# Interface mutations in a minibinder against Cas2

A surface that mixes nonpolar side chains with glutamines, serines and exposed backbone poses a chemical problem: a binder must cover the greasy parts without stranding polar groups that would otherwise bond to water. Here that surface belongs to the CRISPR-associated endonuclease Cas2 from unclassified Candidatus Saccharibacteria, and a 68-residue minibinder meets it mainly with a β-sheet.

Target sequence: MQTKKAINAVLQLLGVSGLSGITIAAPNALQAFDIFLRKNSKIKIFDNQKIFYELKRQGLVHVSQFSNETTFTLTPAGVYRLQRHIIEALKIPRPKKWNMRWRLITYDVPNKQSRQRACFTARLSSLGFYMLQRSVWVHPFPCFDQVQQIASHFNVLRYCVFLEVSKIDRHSEQRLLRRFEPLLPRR

Starting binder: DAEAKIRRLAQERADRLPFPGRLSVAVKRTSDDLFFVRISRSSDPSDVVAKYFYFADGRYVFLGLKPQ

Folding the sequences together gives this model.
């Protein structure tokens, strides 16, 4: 397992396992970390010591010790790294049956945030969105939760409008149907 | 006040969740720039339906919904 994948897996476990941090009773912090992984991980990590020190070195986890207890807390940098991992792994689920509606994402992002806009639209493209017009992107499947997370990550969510529509002009809809034919279930 | 802002934002997101009944929002600051948010059913605080991190500027990280 690559160290990068192991770090992301541990960050995800820490993010979902505790309210403000995870406290483990153990003689030292490395042993506490090992116990945490055994209790909470379905993922086999070959070098717990390397991963532990890499998390600390990169400032992704704060480690505090009191008596025979160790508390692991995600830092803001750790949460940001976790967010990148979640965003990179996002996929739009394919529904069993298409409800014949289109999901449109439109936005008006200020020029001073043009880099964030470019990152956002690159992610839309990689998710399989079709650019109907500049600043108008379309997908057939439910995806607003995923797109809102991406837009929040790039700090452009406040400029976005999310539309679910049942009708689009005939010419444009024919282009969309042709573009998305491999994904759409047969009528 | 950053905590008050985050509580308001989290409540707005909780109001859009697809769960029947009243939901409660718990917010805990975990660092200067970071808040942990837990959304649960008002009738059972242990019945957590959603979790988020929020940065002080309002960006959020969605950690997942209760399985359906």
């Amino acid at each position: 397992m690559q160290t990068k994948k192991a770090i992301n897996a541990v960050l995800q476990l820490l993010g979902v396992s505790g309210l403000s941090g995870i406290t483990i009773a153990a003689p030292n912090a490395l042993q506490a970390f090992d116990i945490f992984l055994r209790k909470n991980s379905k993922i086999k990590i070959f070098d717990n010591q390397k991963i532990f020190y890499e998390l600390k070195r990169q400032g992704l986890v704060h480690v505090s010790q009191f008596s025979n207890e160790t508390t692991f807390t995600l830092t803001p940098a750790g949460v940001y790294r976790l967010q990148r991992h979640i965003i990179e792994a996002l996929k739009i689920p394919r529904p069993k049956k298409w409800n014949m509606r289109w999901r449109l994402i439109t936005y008006d992002v200020p020029n001073k945030q043009s880099r964030q806009r470019a990152c956002f639209t690159a992610r839309l493209s990689s998710l399989g969105f079709y650019m109907l017009q500049r600043s108008v992107w379309v997908h057939p499947f439910p995806c607003f939760d995923q797109v809102q997370q991406i837009a929040s990550h790039f700090n452009v969510l406040r400029y976005c409008v999310f539309l679910e529509v049942s009708k689009i002009d005939r010419h444009s809809e024919q282009r969309l149907l042709r573009r998305f034919e491999p994904l759409l279930p047969r009528r | 006040d950053a905590e008050a802002k985050i509580r308001r934002l989290a409540q707005e997101r909780a109001d859009r969740l697809p769960f029947p009944g009243r939901l409660s929002v718990a917010v805990k600051r975990t660092s200067d720039d970071l808040f942990f948010v837990r959304i649960s059913r008002s009738s059972d605080p242990s019945d957590v339906v959603a979790k988020y991190f929020y940065f002080a500027d309002g960006r959020y990280v969605f950690l997942g919904l209760k399985p359906q």

All structures and binding changes are computed, and none is confirmed by measurement. Mutations are always in the binder, and each mutant is built from and compared with the best design so far.

## Asp33 to Leu, Phe62 to Trp

Predicted binding is reduced, and the mutant cannot be placed reliably. Loop residue Asp33 has no stable target contact, while Phe62, in strand 4, lies against target Gln149. The larger indole may fit poorly there, though losing the loop's charge could also matter.

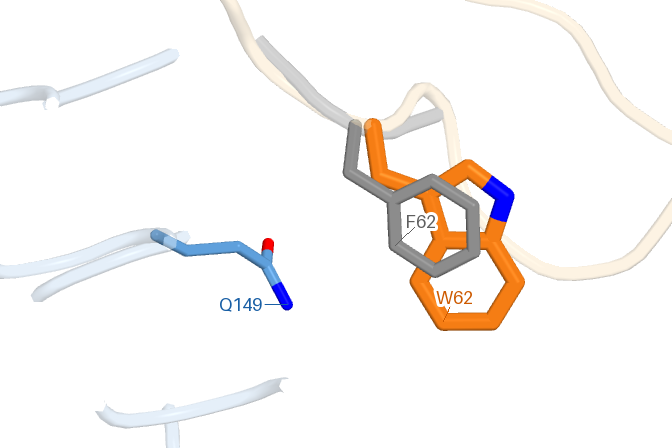
Phe62 to Trp, overlaid on the earlier pose near Gln149, with the old side chain gray, the new one orange and target residues blue. Each close-up shows one of several predicted models, with close polar atoms joined by dashes; the description keeps to bonds found in a majority of the models.

## Lys28 to Asn, Phe55 to Met, Val61 to Leu

This mutant is expected to reduce affinity sharply. Beforehand, loop residue Lys28 hydrogen-bonds to target Ser20, Phe55 in strand 3 covers target Val79 and Tyr80, and Val61 in strand 4 meets target Gln83. No dependable complex emerges; replacing a flat ring with flexible methionine is one possible cause.

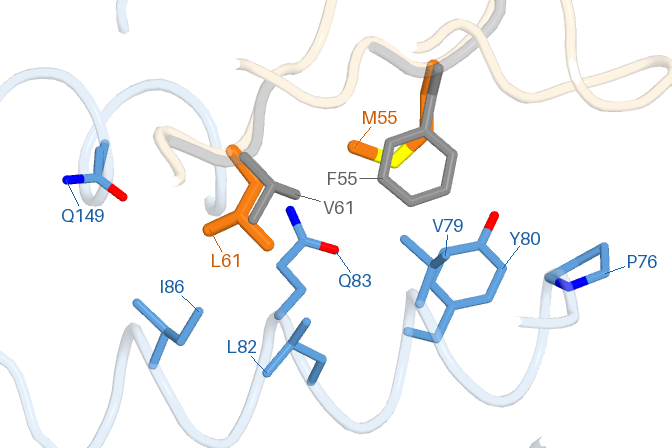
Val61 to Leu and Phe55 to Met, near target Val79, Tyr80 and Gln83.

## Phe53 to Val, Arg59 to Ser, Leu63 to Trp

Predicted binding is greatly reduced, leaving the orientation uncertain. Phe53, in strand 3, rests on target Leu74 and Val79, which valine may be too short to cover. In strand 4, Arg59 contacts target Asn155, and Leu63 grazes target Gly15, Val16 and Leu82, where tryptophan could be crowded.

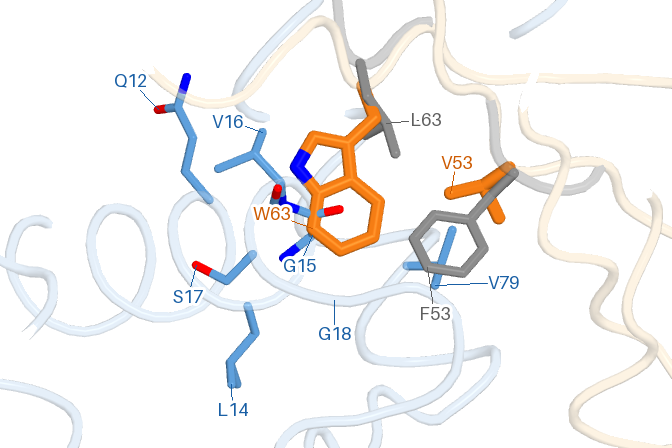
Leu63 to Trp and Phe53 to Val, overlaid on the earlier pose near target Gly15, Val16 and Val79.

## Arg13 to Glu, Lys28 to Tyr

The pair is expected to reduce affinity. Arg13, in helix 1, hydrogen-bonds to target Gln148, as Lys28 does to target Ser20. Both donors are replaced and the position of the binder becomes uncertain, so neither mutation can be singled out.

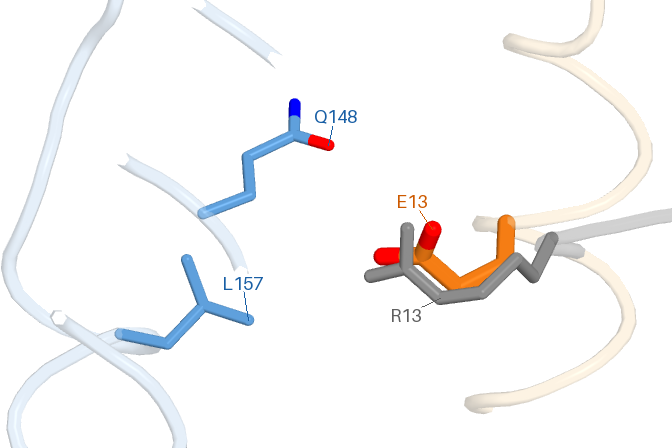
Arg13 to Glu, near target Gln148 and Leu157.

## Arg59 to Ser, Val61 to Ile

Predicted binding falls steeply, with no reliable model of the complex. Serine probably cannot match arginine's reach toward target Asn155. Isoleucine adds just one carbon beside target Gln83, but its effect is not separable.

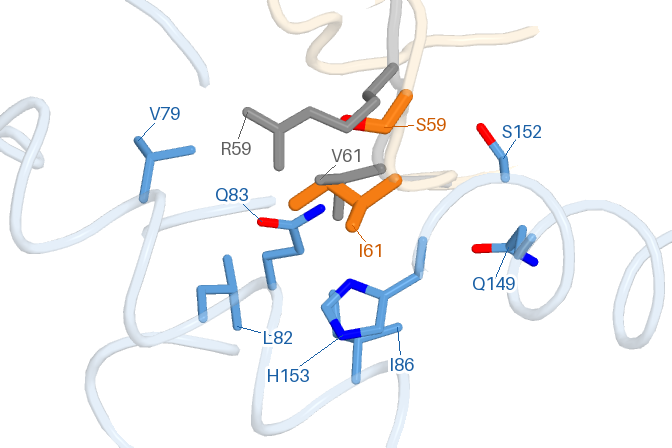
Val61 to Ile and Arg59 to Ser, near target Val79, Gln83 and Ser152.

## Phe36 to Pro, Phe53 to Tyr

Predicted binding is improved, and this mutant becomes the best design so far. In strand 2, Pro36 retains phenylalanine's contact with target Leu19. Tyr53 still covers target Leu74 and Val79, adds target Gly15 and Leu19, and hydrogen-bonds to the Leu19 backbone. Compact proline may make room for the neighboring ring, although the contributions are not isolated. Both mutations carry forward.

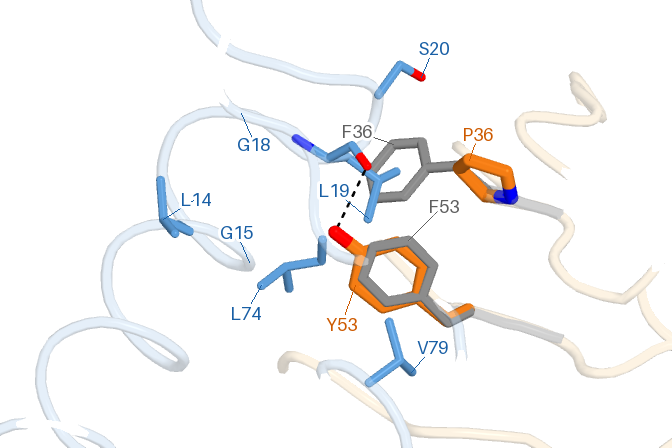
Phe53 to Tyr and Phe36 to Pro, near target Gly15, Leu19, Leu74 and Val79.

## Leu34 to Val, Phe62 to Tyr

A large reduction in affinity is expected. In strand 2, Leu34 spans target Pro76 and Val79, whereas the shorter valine reaches only Pro76. Tyr62 stays against target Gln149, but binder Tyr60 loses its hydrogen bonds to target Gln83 and the Gln149 backbone, suggesting that strand 4 sits less well.

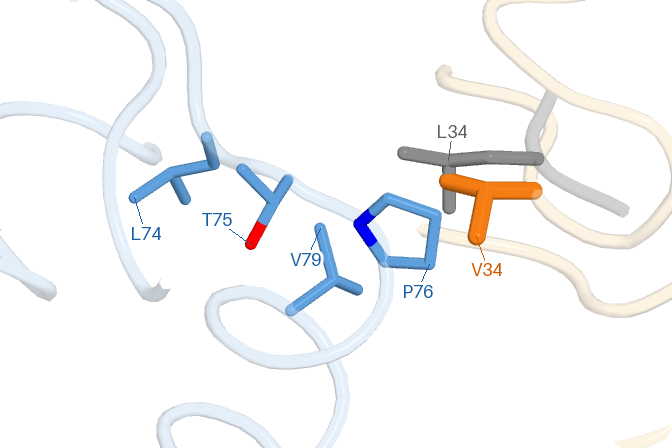
Leu34 to Val, near target Pro76 and Val79.

## Thr30 to Val, Tyr60 to Met

Predicted binding is strongly reduced, and no trustworthy arrangement is found. Loop residue Thr30 touches target Ser20. Tyr60, in strand 4, lies against target Gln149 and Ser152, bonding to the Gln149 backbone and, through its own backbone, to target Gln83 and Ser152. Methionine lacks the ring and hydroxyl that plausibly secure this network.

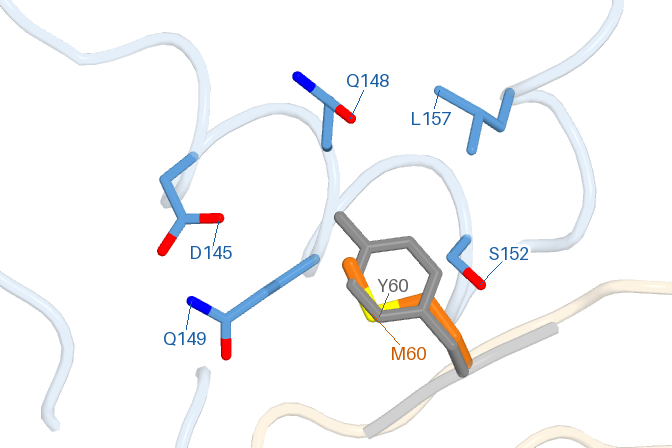
Tyr60 to Met, near target Gln149 and Ser152.

## Lys28 to Asp, Val61 to Met

Predicted binding is essentially unchanged. Lys28 now only brushes target Ser20, whereas Asp28 hydrogen-bonds to it. Met61 keeps valine's contacts with target Val79 and Gln83 and adds target Leu82, while binder Thr30 gains target Thr73. These extra contacts bring no evident benefit, and the mutant is not retained.

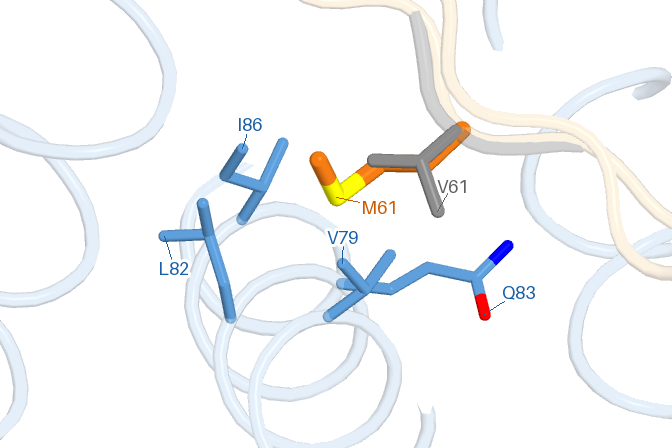
Val61 to Met, near target Val79, Leu82 and Gln83.

## Arg16 to Asp, Arg59 to Leu

The mutant is expected to reduce affinity substantially and has no well-defined placement. Arg16, in helix 1, makes no lasting target contact, though charge reversal could affect the fold. Arg59 lies along target Ser152 and Asn155, polar neighbors that may suit leucine poorly.

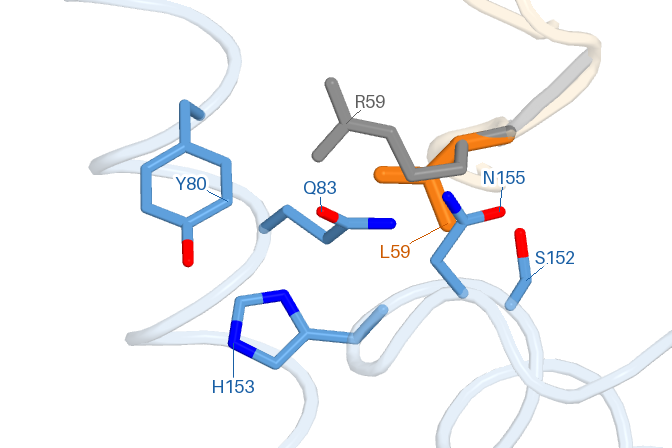
Arg59 to Leu, overlaid on the earlier pose near target Ser152 and Asn155.

## Arg38 to Thr, Tyr53 to Ile, Arg59 to Ser

Predicted binding drops markedly, and the complex cannot be modelled with confidence. Arg38, in strand 2, and Tyr53 both cover target Leu19, and shorter, β-branched replacements may leave it exposed. Position 59 is again shortened beside target Ser152 and Asn155, offering another explanation.

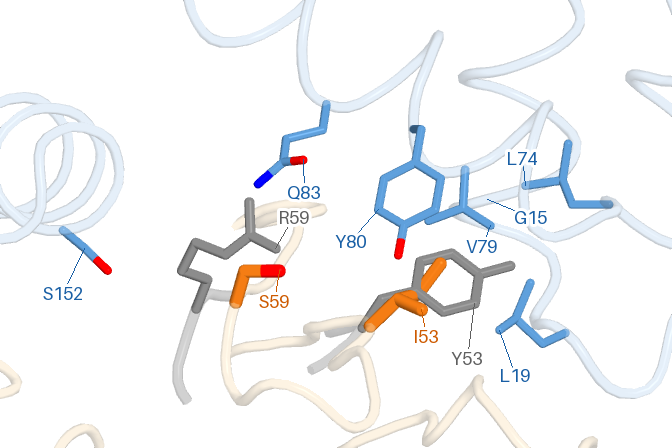
Tyr53 to Ile and Arg59 to Ser, near target Leu19, Val79 and Ser152.

## Lys51 to Ile, Tyr52 to Pro

Affinity is expected to be much lower, with the binding mode unresolved. In strand 3, Lys51 hydrogen-bonds to the backbone of target Val16 and leans on target Leu19, which Tyr52 scarcely reaches. Isoleucine's side chain cannot donate that bond, and proline may disrupt strand pairing.

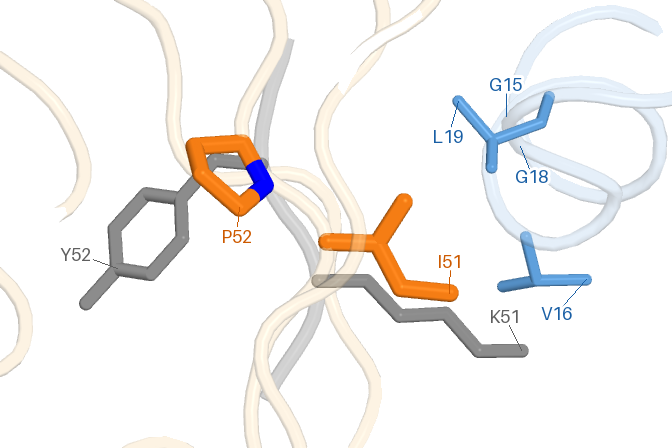
Lys51 to Ile and Tyr52 to Pro, near target Val16 and Leu19.

## Asp57 to Ser, Phe62 to Val

Predicted binding is considerably reduced. Loop position 57 loses a marginal contact with target Asn155, while Val62 still meets target Gln149. Elsewhere, Tyr53 leaves target Gly15, Arg59 leaves target Ser152, and Tyr60 loses its bond to the Gln149 backbone. Phe62 may therefore help position the sheet.

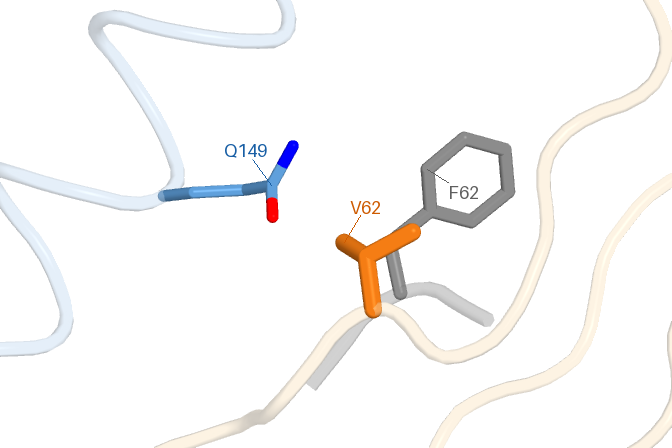
Phe62 to Val, beside target Gln149.

## Arg13 to Tyr, Pro36 to Val

A pronounced reduction in affinity is predicted, without a dependable orientation. Tyrosine may fail to reproduce arginine's hydrogen bond to target Gln148. Valine could in principle cover target Leu19 as proline does, but it also changes the backbone's constraints.

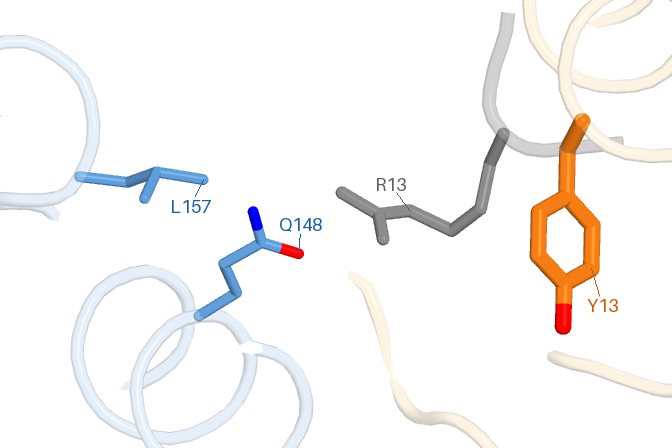
Arg13 to Tyr, near target Gln148 and Leu157.

## Lys28 to Asp, Arg38 to Met, Tyr53 to Phe

This combination is expected to enhance affinity, and all three mutations are kept. Asp28 again bonds to target Ser20, and binder Thr30 again gains target Thr73. Met38 replaces arginine against target Leu19 with an uncharged chain. Phe53 gives up the bond to the Leu19 backbone yet still covers target Gly15, Leu19, Leu74 and Val79, so the hydroxyl appears dispensable. Because Asp28 gave no net gain alongside Met61, less polar cover for Leu19 is a plausible, unisolated explanation.

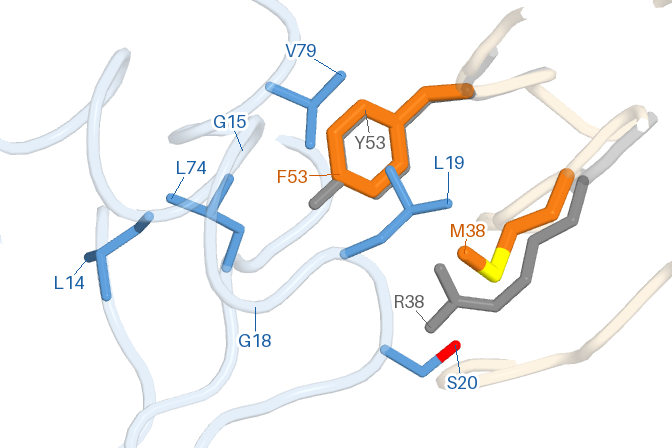
Tyr53 to Phe and Arg38 to Met, near target Gly15, Leu19, Leu74 and Val79.

## What the target wants from a binder

The best design overall differs from the start by Lys28 to Asp, Phe36 to Pro and Arg38 to Met. Its predicted binding is greatly improved, and its interface is modelled with confidence.

Final binder: DAEAKIRRLAQERADRLPFPGRLSVAVDRTSDDLFPVMISRSSDPSDVVAKYFYFADGRYVFLGLKPQ

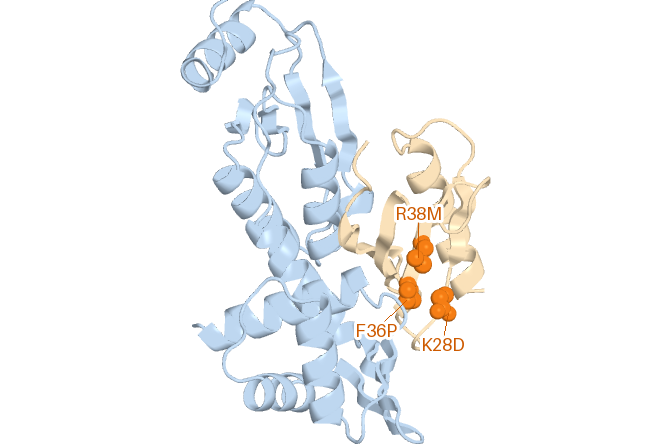
The final complex, with the target pale blue, the binder pale orange and side chains that differ from the start as orange spheres.

The predictions favor nonpolar cover for target Leu19, Leu74, Pro76, Val79 and Tyr80, supplied by binder Leu34, Pro36, Met38, an aromatic ring at 53 and Phe55. Along strand 4, they favor long, polar Arg59, hydrogen-bonding Tyr60, compact Val61 (with methionine apparently tolerated) and Phe62, facing target Gln83, Gln149, Ser152 and Asn155. Around the edge, binder Arg13, Asp28 and Lys51 provide hydrogen bonds to target Gln148, Ser20 and the Val16 backbone.

Because mutations come in groups, the cautions are tentative. The predictions disfavor aliphatic replacements for the interface aromatics at 53, 55, 60 and 62, larger rings at 62, shorter side chains at 34 or 59, and loss of the donors at 13 and 51. Proline accompanies a predicted gain at 36 but a loss at 52, so its suitability has to be judged position by position.